Our target is a DUF1492 domain-containing protein from Mogibacterium diversum, possibly just one domain of it. The site is a mostly helical surface that mixes tyrosines and other hydrophobic residues with several glutamates, and the binder is a nanobody.

Here is the target: MNINKYLMQIRFLNRKIRRLRADIEILREHCDLCAIELDPNKVQKSRNFSNPIDYVIDKERELNDAIREVDNKRSEIIKMIELVENPKAYEILYMYYVQEYEMKTICEILDITYSWGYKLKKTGLDIIRQKTTQ

And here is the starting nanobody: EVQLVESGGGLVQAGGSLRLSCAASGFTSRKWSSYWYRQAPGKEREWVAAIFFTGKIFYADSVKGRFTISRDNSKNTVYLQMNSLKPEDTAVYYCNVKLYPSRNRAENYWGQGTQVTVSS

Structure prediction before any mutation:
């Protein structure tokens, strides 16, 4: 397994959550407008079609399920990062993959060279690989 | 301004216990990591224990099983419980705190240190 590719998924999922939450806000604004147009005094058919409202309810549920899925994956990734018993490597992996810091910023914050920072990142990934290899 | 005040140091006989405190003030960040370092006379400063903002805890091999780091977020205070102290633990103990005020920024602060002396 490519541990780097696996852990990089958290950045993609974070972006997906931000987009999905923005979509919820857009859908809620649209639903508010639909509620205005669905004024009972103006709706002629008694029956029943709220396809736009059913769509919004279904989409919001889908978005919440996706958010829950990302939280589950974050928990899995955190557990893998928790396998790292080297404190500097642990900190770099967490900042890079979970918090989305760039390596340049991490090295500046930790006051280490870029070369040493990348070496520590590799050390952390190797620890995870070793502890998860069958 | 962020300030760190260590306390709880002193003289203790071998086998004894001490509890160090590091009270941090002057910040409102919800994320902070805490570290204990020590420096014996004539030696380089060495890391002892850490508690990261995630709650993950690490210990140096020389103190595992004897020292316990903990944190009280309501008081912005980190503790180091030192049991079964040895003369080799004699050093000035320093608190170090990292703050993460934003996604792209972290800040480091150091305390002035507290002396721990373990007599044989």
């Amino acid at each position: 397994m490519n541990i780097n590719k696996y852990l990089m998924q958290i950045r993609f999922l974070n972006r997906k959550i931000r987009r999905l939450r923005a979509d919820i806000e857009i859908l809620r604004e649209h639903c508010d407008l639909c509620a205005i147009e669905l004024d009972p005094n103006k709706v002629q058919k008694s029956r029943n079609f709220s396809n736009p409202i059913d769509y919004v309810i279904d989409k919001e549920r889908e978005l919440n399920d996706a958010i829950r899925e990302v939280d589950n994956k974050r928990s899995e990734i955190i557990k893998m990062i928790e396998l790292v018993e080297n404190p500097k490597a642990y900190e770099i992996l967490y900042m890079y993959y979970v918090q989305e810091y760039e390596m340049k910023t991490i090295c500046e914050i930790l006051d280490i060279t870029y070369s040493w920072g990348y070496k520590l990142k590799k050390t952390g990934l190797d620890i995870i690989r070793q502890k998860t290899t069958q | 301004e962020v300030q760190l005040v260590e306390s709880g140091g002193g003289l203790v006989q071998a086998g004894g216990s001490l509890r160090l405190s590091c009270a941090a003030s002057g910040f409102t960040s919800r994320k902070w990591s805490s570290y204990w370092y020590r420096q014996a006379p004539g030696k380089e400063r060495e890391w002892v224990a850490a508690i990261f903002f995630t709650g993950k805890i690490f210990y140096a091999d020389s103190v595992k099983g004897r020292f316990t780091i903990s944190r009280d977020n309501s008081k912005n205070t980190v503790y180091l419980q030192m049991n079964s102290l040895k003369p080799e633990d004699t050093a000035v103990y320093y608190c170090n705190v990292k703050l993460y005020p934003s996604r792209n920024r972290a800040e480091n602060y150091w305390g002035q240190g507290t002396q721990v002396t373990v007599s044989s």

We number each chain sequentially, with no antibody scheme. Every structure is a computer prediction, and every outcome is inferred from those structures without any measurement.

At the start, the binder's CDR2 covers target residues Glu82, Pro87, Tyr90 and Tyr94. Its CDR1 reaches the target's Glu91, and its CDR3 runs past the target's Tyr101 to Ile109. We compare each variant with the baseline, the best design up to that point.

## K31F

The K31F variant is predicted to bind more weakly than the baseline. The binder's Lys31, in CDR1, only grazes the target's Gln99, and phenylalanine finds no steady partner. So little contact hardly explains the loss, though an exposed position may simply suit a charged side chain better.

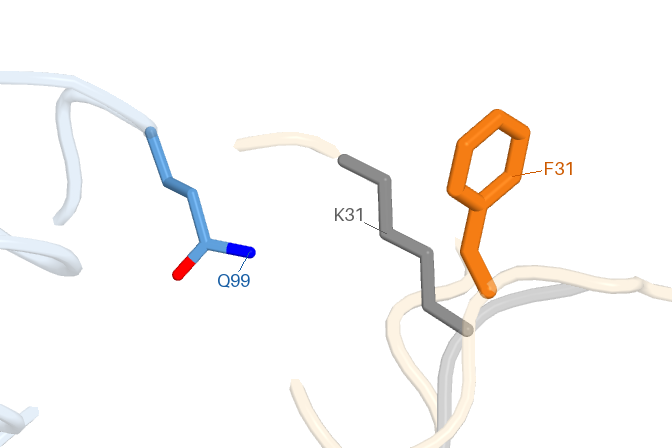
K31F beside the target's Gln99, with the old side chain gray, the new one orange and target residues blue. Only one of the repeated predictions is pictured each time, with dashes for its possible hydrogen bonds; the description keeps to bonds found in a majority of the models.

## R103E

For R103E, predicted affinity falls. The binder's Arg103, in CDR3, rests against the target's Glu100 but also lies near a like charge, the target's Arg18. Glutamate turns that apparent repulsion into a salt bridge, yet gives up the Glu100 contact. Perhaps that contact is worth more, or the target's Glu100 repels the new acid.

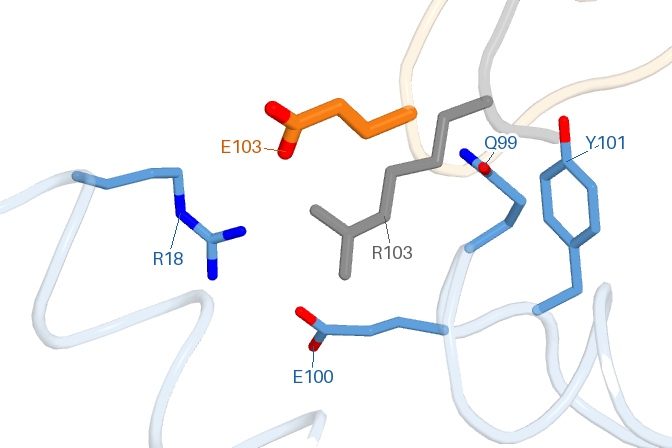
R103E with target residues Arg18, Gln99, Glu100 and Tyr101.

## K56Y and A106L

With K56Y and A106L in place, modelled binding drops sharply. In CDR2, the binder's Lys56 forms a salt bridge with the target's Glu82, hydrogen-bonds to its backbone and leans on Tyr90. In CDR3, the binder's Ala106 sits against the target's Ile109. The variant cannot be placed reliably, so we cannot tell whether lost charge, added bulk or both are responsible.

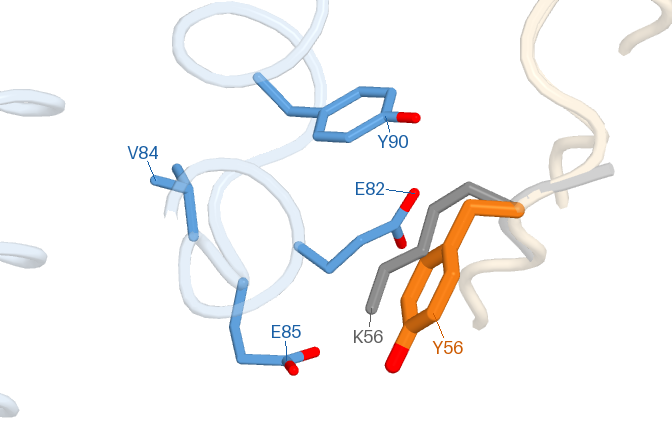
K56Y, laid onto the earlier design's pose, with target residues Glu82, Val84, Glu85 and Tyr90.

## F58T

The F58T variant's predicted interaction is far weaker than the baseline's. The binder's Phe58, in CDR2, spreads its ring over target residues Glu85, Pro87 and Tyr90. Threonine is probably too small to cover that surface, and no dependable binding arrangement emerges.

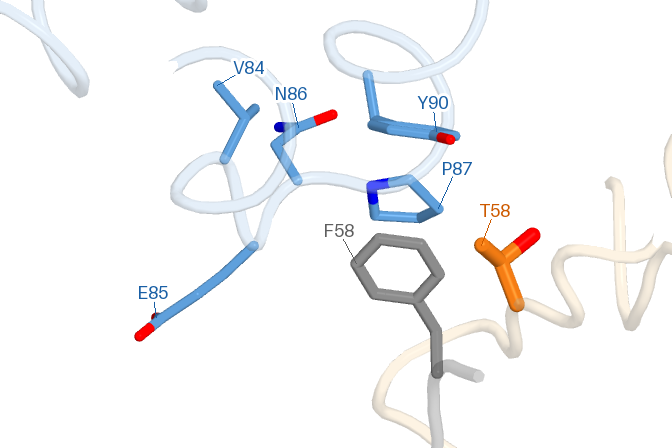
F58T with target residues Val84 through Pro87 and Tyr90.

## R103L

For R103L, computed affinity goes down. Leucine removes the positive charge near the target's Arg18, but it merely brushes the target's Gln99 and Tyr101. Both replacements of the binder's Arg103 lose contact with the target's Glu100, suggesting that this contact outweighs the nearby like charge.

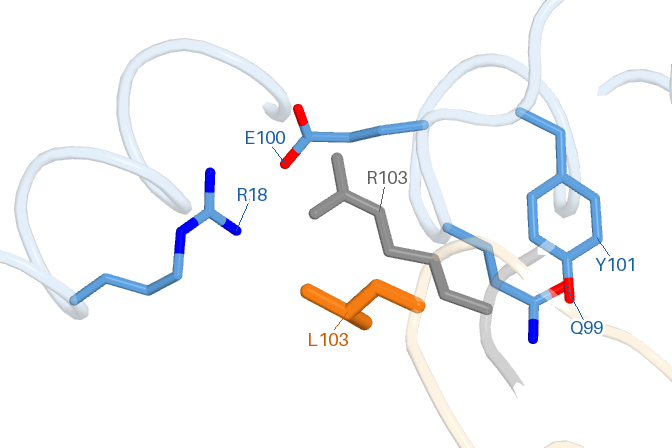
R103L with target residues Arg18, Gln99, Glu100 and Tyr101.

## K56R

With K56R in place, predicted binding rises. Arginine keeps lysine's salt bridge and backbone hydrogen bond to the target's Glu82, and its contact with Tyr90. It adds packing against Glu82 and a hydrogen bond to the backbone of the target's Val84. Its broad guanidinium group can serve several oxygens at once, which likely explains the gain. This variant becomes our baseline.

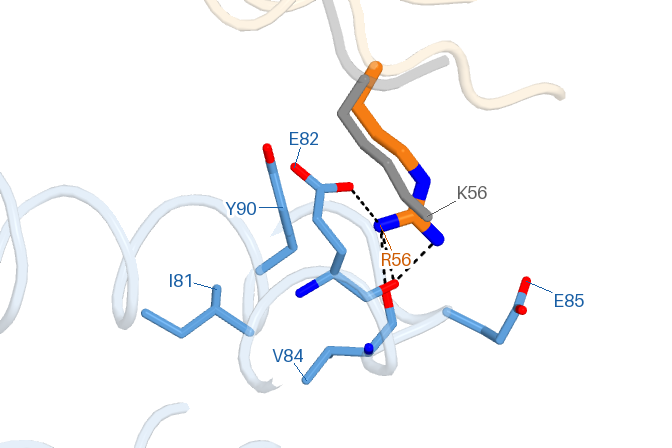
K56R with target residues Ile81, Glu82, Val84, Glu85 and Tyr90.

## T54D

The T54D variant's modelled interaction loses a great deal of strength. The binder's Thr54, in CDR2, hydrogen-bonds to the target's Tyr90 and nestles against Tyr94. With aspartate, the complex becomes uncertain. A charge may be costly between these rings, especially with the target's acidic Glu82 nearby.

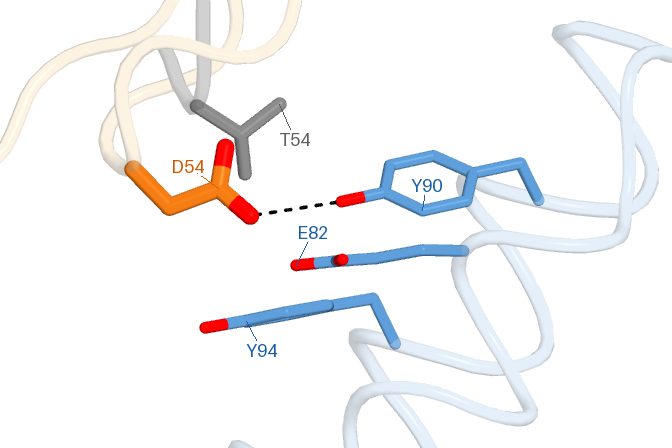
T54D with target residues Glu82, Tyr90 and Tyr94.

## F53K and R56K

For F53K with R56K, predicted affinity falls steeply. In CDR2, the binder's Lys53 retains phenylalanine's contacts with the target's Tyr94 and Gln99, and adds a hydrogen bond to Gln99. The binder's Lys56 still reaches the target's Tyr90 and the Glu82 backbone, but loses the salt bridge, the Glu82 packing and the Val84 bond. Undoing K56R probably contributes, but we cannot isolate the effect of F53K.

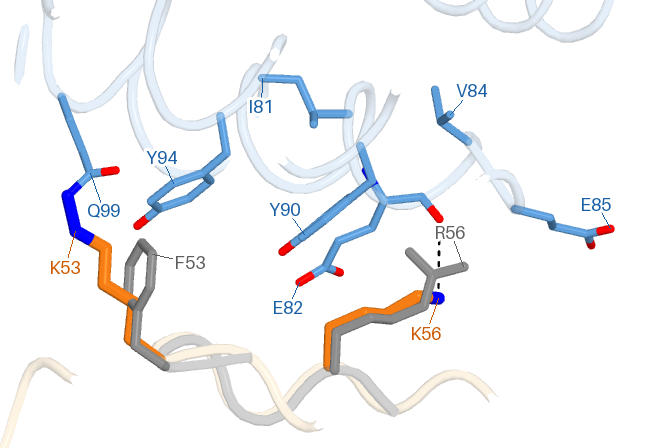
R56K and F53K with target residues including Glu82, Val84, Tyr90, Tyr94 and Gln99.

## R56I and Y100I

With R56I and Y100I in place, computed binding is much weaker, and the nanobody has no reliable position. Isoleucine cannot supply the charge or side-chain hydrogen bonds that the binder's Arg56 offers the target's Glu82 and Val84. The binder's Tyr100, in CDR3, only skims target residues Glu91, Met95 and Tyr101 in this baseline. That points toward position 56, though either replacement could matter.

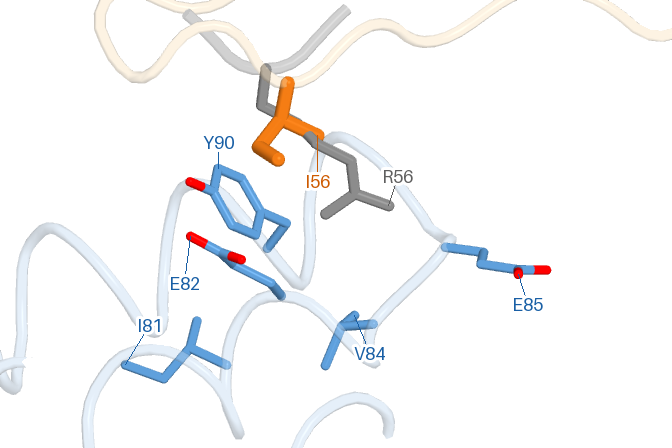
R56I with target residues Ile81, Glu82, Val84, Glu85 and Tyr90.

## R56P

The R56P variant is predicted to interact far more weakly than the baseline. Proline cannot reproduce arginine's bonds to the target's Glu82 and Val84, and it may also distort CDR2. The model settles on no trustworthy complex, as with the other variants that leave this position uncharged.

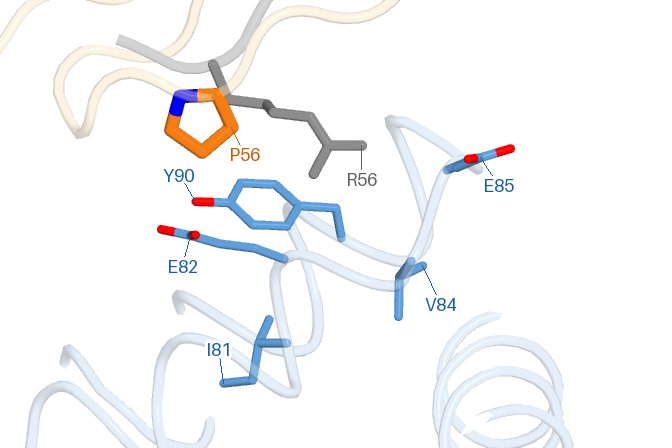
R56P with target residues Ile81, Glu82, Val84, Glu85 and Tyr90.

## F58T with Arg56

For F58T on the Arg56 baseline, predicted affinity again drops heavily. The ring that covers the target's Glu85, Pro87 and Tyr90 is gone, and the placement is once more uncertain. The extra bonding from the binder's Arg56 apparently cannot compensate.

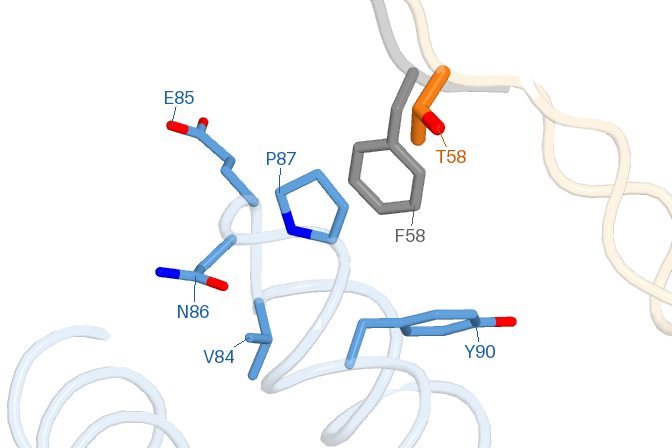
F58T with target residues Val84 through Pro87 and Tyr90.

## F53S

With F53S in place, modelled binding falls. The binder's Phe53 lies against the target's Tyr94 and Gln99, whereas serine keeps only a faint touch on Gln99. Reaching Tyr94 seems to take a larger side chain. Lysine reaches it too, but appears only in a paired replacement, so the need for a ring remains open.

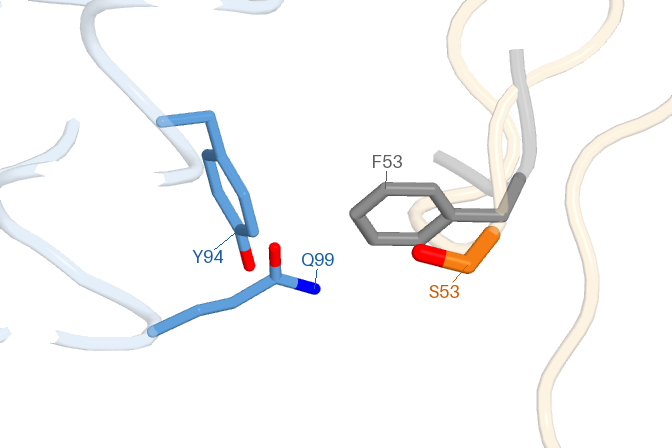
F53S with target residues Tyr94 and Gln99.

## F52D

The F52D variant's computed interaction weakens greatly. The binder's Phe52, in CDR2, presses against the target's Tyr90 and Glu91, and with aspartate no convincing complex forms. The replacement removes a ring and brings an acid toward Glu91, and both are plausible costs.

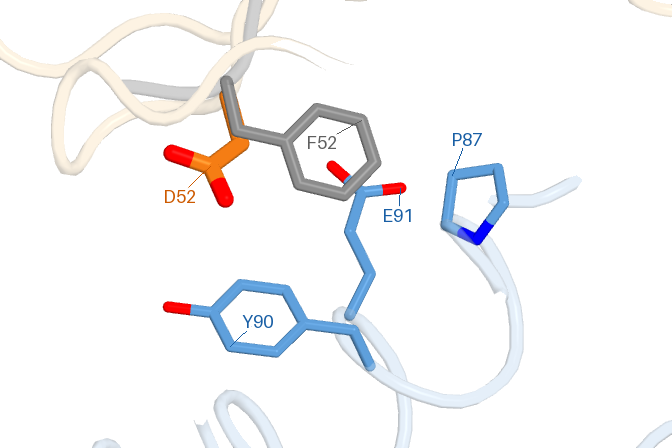
F52D with target residues Pro87, Tyr90 and Glu91.

## K98R and N104H

For K98R with N104H, both in CDR3, predicted affinity rises. In the baseline, the binder's Lys98 lies against the target's Ile109, while Arg98 instead forms a salt bridge with the target's Glu91. The binder's His104, like the asparagine before it, just grazes the target's Tyr101 and Thr105.

Elsewhere, the binder's Tyr100 gains packing against the target's Tyr101, and the binder's Asn108 against Ile109. The salt bridge is an appealing explanation, but neither replacement is tested alone. We carry both into the new baseline.

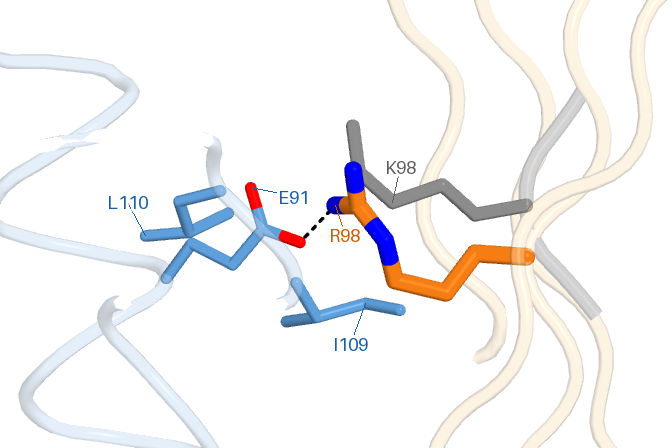
K98R with target residues Glu91, Ile109 and Leu110.

## R98P

With R98P in place, predicted binding falls a long way, and the nanobody cannot be positioned with confidence. Proline removes the salt bridge to the target's Glu91. It also restricts the backbone at the base of CDR3, so the loss may reflect loop shape as well as charge.

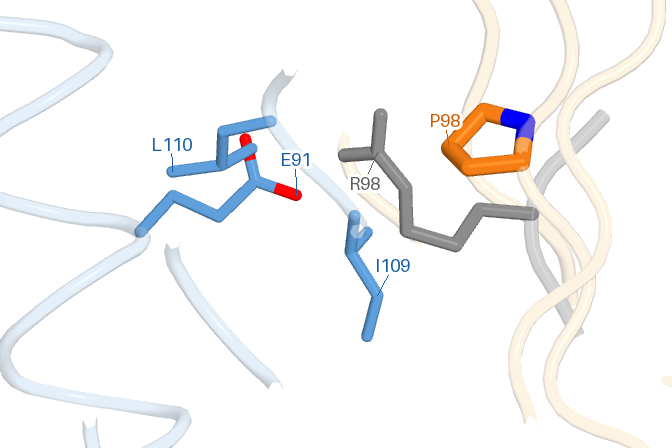
R98P with target residues Glu91, Ile109 and Leu110.

## Y35F

The Y35F variant's predicted interaction gains strength over the baseline. The binder's Tyr35, in CDR1, hydrogen-bonds to the target's Glu91, while phenylalanine lacks the hydroxyl and makes only slight contact. The contacts alone do not explain the gain. Possibly the hydroxyl is dispensable once the binder's Arg98 pairs with Glu91. Phe35 joins the baseline.

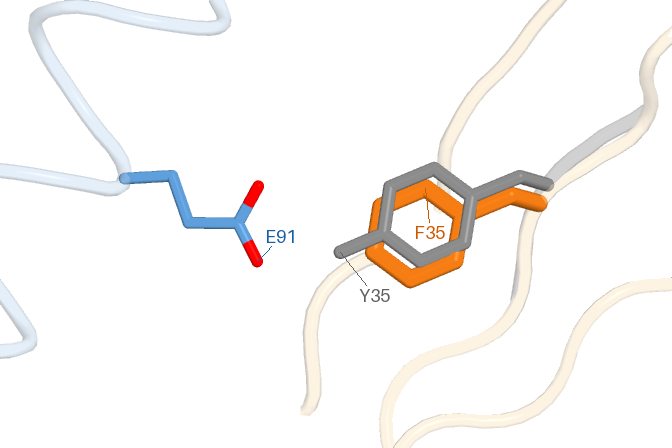
Y35F beside the target's Glu91.

## N108T

For N108T, modelled affinity declines. The binder's Asn108, in CDR3, hydrogen-bonds to the backbone of the target's Ile109 and rests against that residue, while the shorter threonine scarcely reaches it. The binder's Tyr100 also loses its packing against the target's Tyr101. A new salt bridge from the binder's Arg103 to the target's Glu100 is apparently not enough to offset these losses.

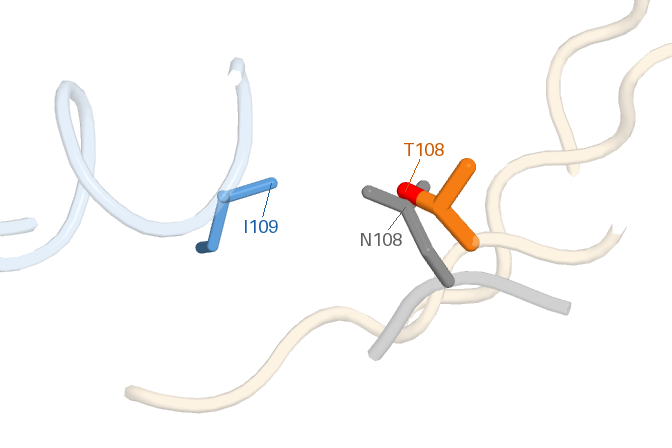
N108T beside the target's Ile109.

## What the target wants

The best design carries Y35F, K56R, K98R and N104H. It is predicted to bind far better than the start, with a confidently modelled interface.

Here is its sequence: EVQLVESGGGLVQAGGSLRLSCAASGFTSRKWSSFWYRQAPGKEREWVAAIFFTGRIFYADSVKGRFTISRDNSKNTVYLQMNSLKPEDTAVYYCNVRLYPSRHRAENYWGQGTQVTVSS

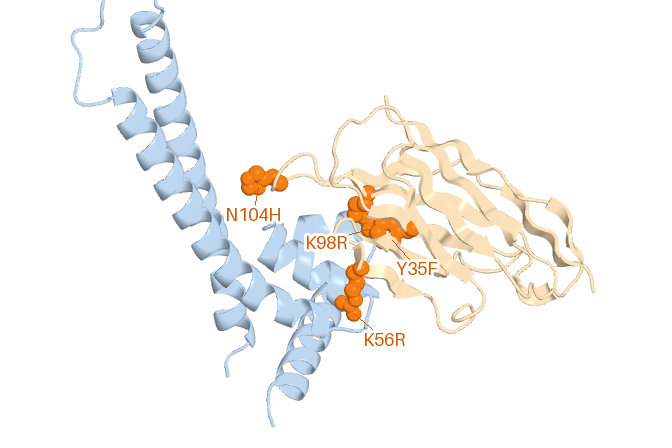
The whole final complex, with the target pale blue, the binder pale orange and side chains that differ from the start as orange spheres.

The predictions favor a binder that covers the target's Pro87, Tyr90 and Tyr94 with phenylalanines at binder positions 52, 53 and 58, supported by a neutral, hydrogen-bonding Thr54. The framework's Trp47 also rests on Pro87, though no variant tests it. They favor arginine at binder position 56, for the target's Glu82 and the backbone nearby, and at 98, for the target's Glu91, although Arg98 arrives together with His104. In that setting, phenylalanine is preferred to tyrosine at binder position 35.

Along CDR3, the predictions favor keeping Arg103 against the target's Glu100 and Asn108 against the target's Ile109. The binder's Ser102 and Arg105 make backbone hydrogen bonds to the target's Tyr101, with the binder's Tyr100 and Ala106 packed alongside.

They argue against shrinking the CDR2 rings, placing acids at binder positions 52 or 54, putting proline at 56 or 98, and introducing phenylalanine at 31. They also caution us to weigh each new salt bridge against the contacts lost in making it.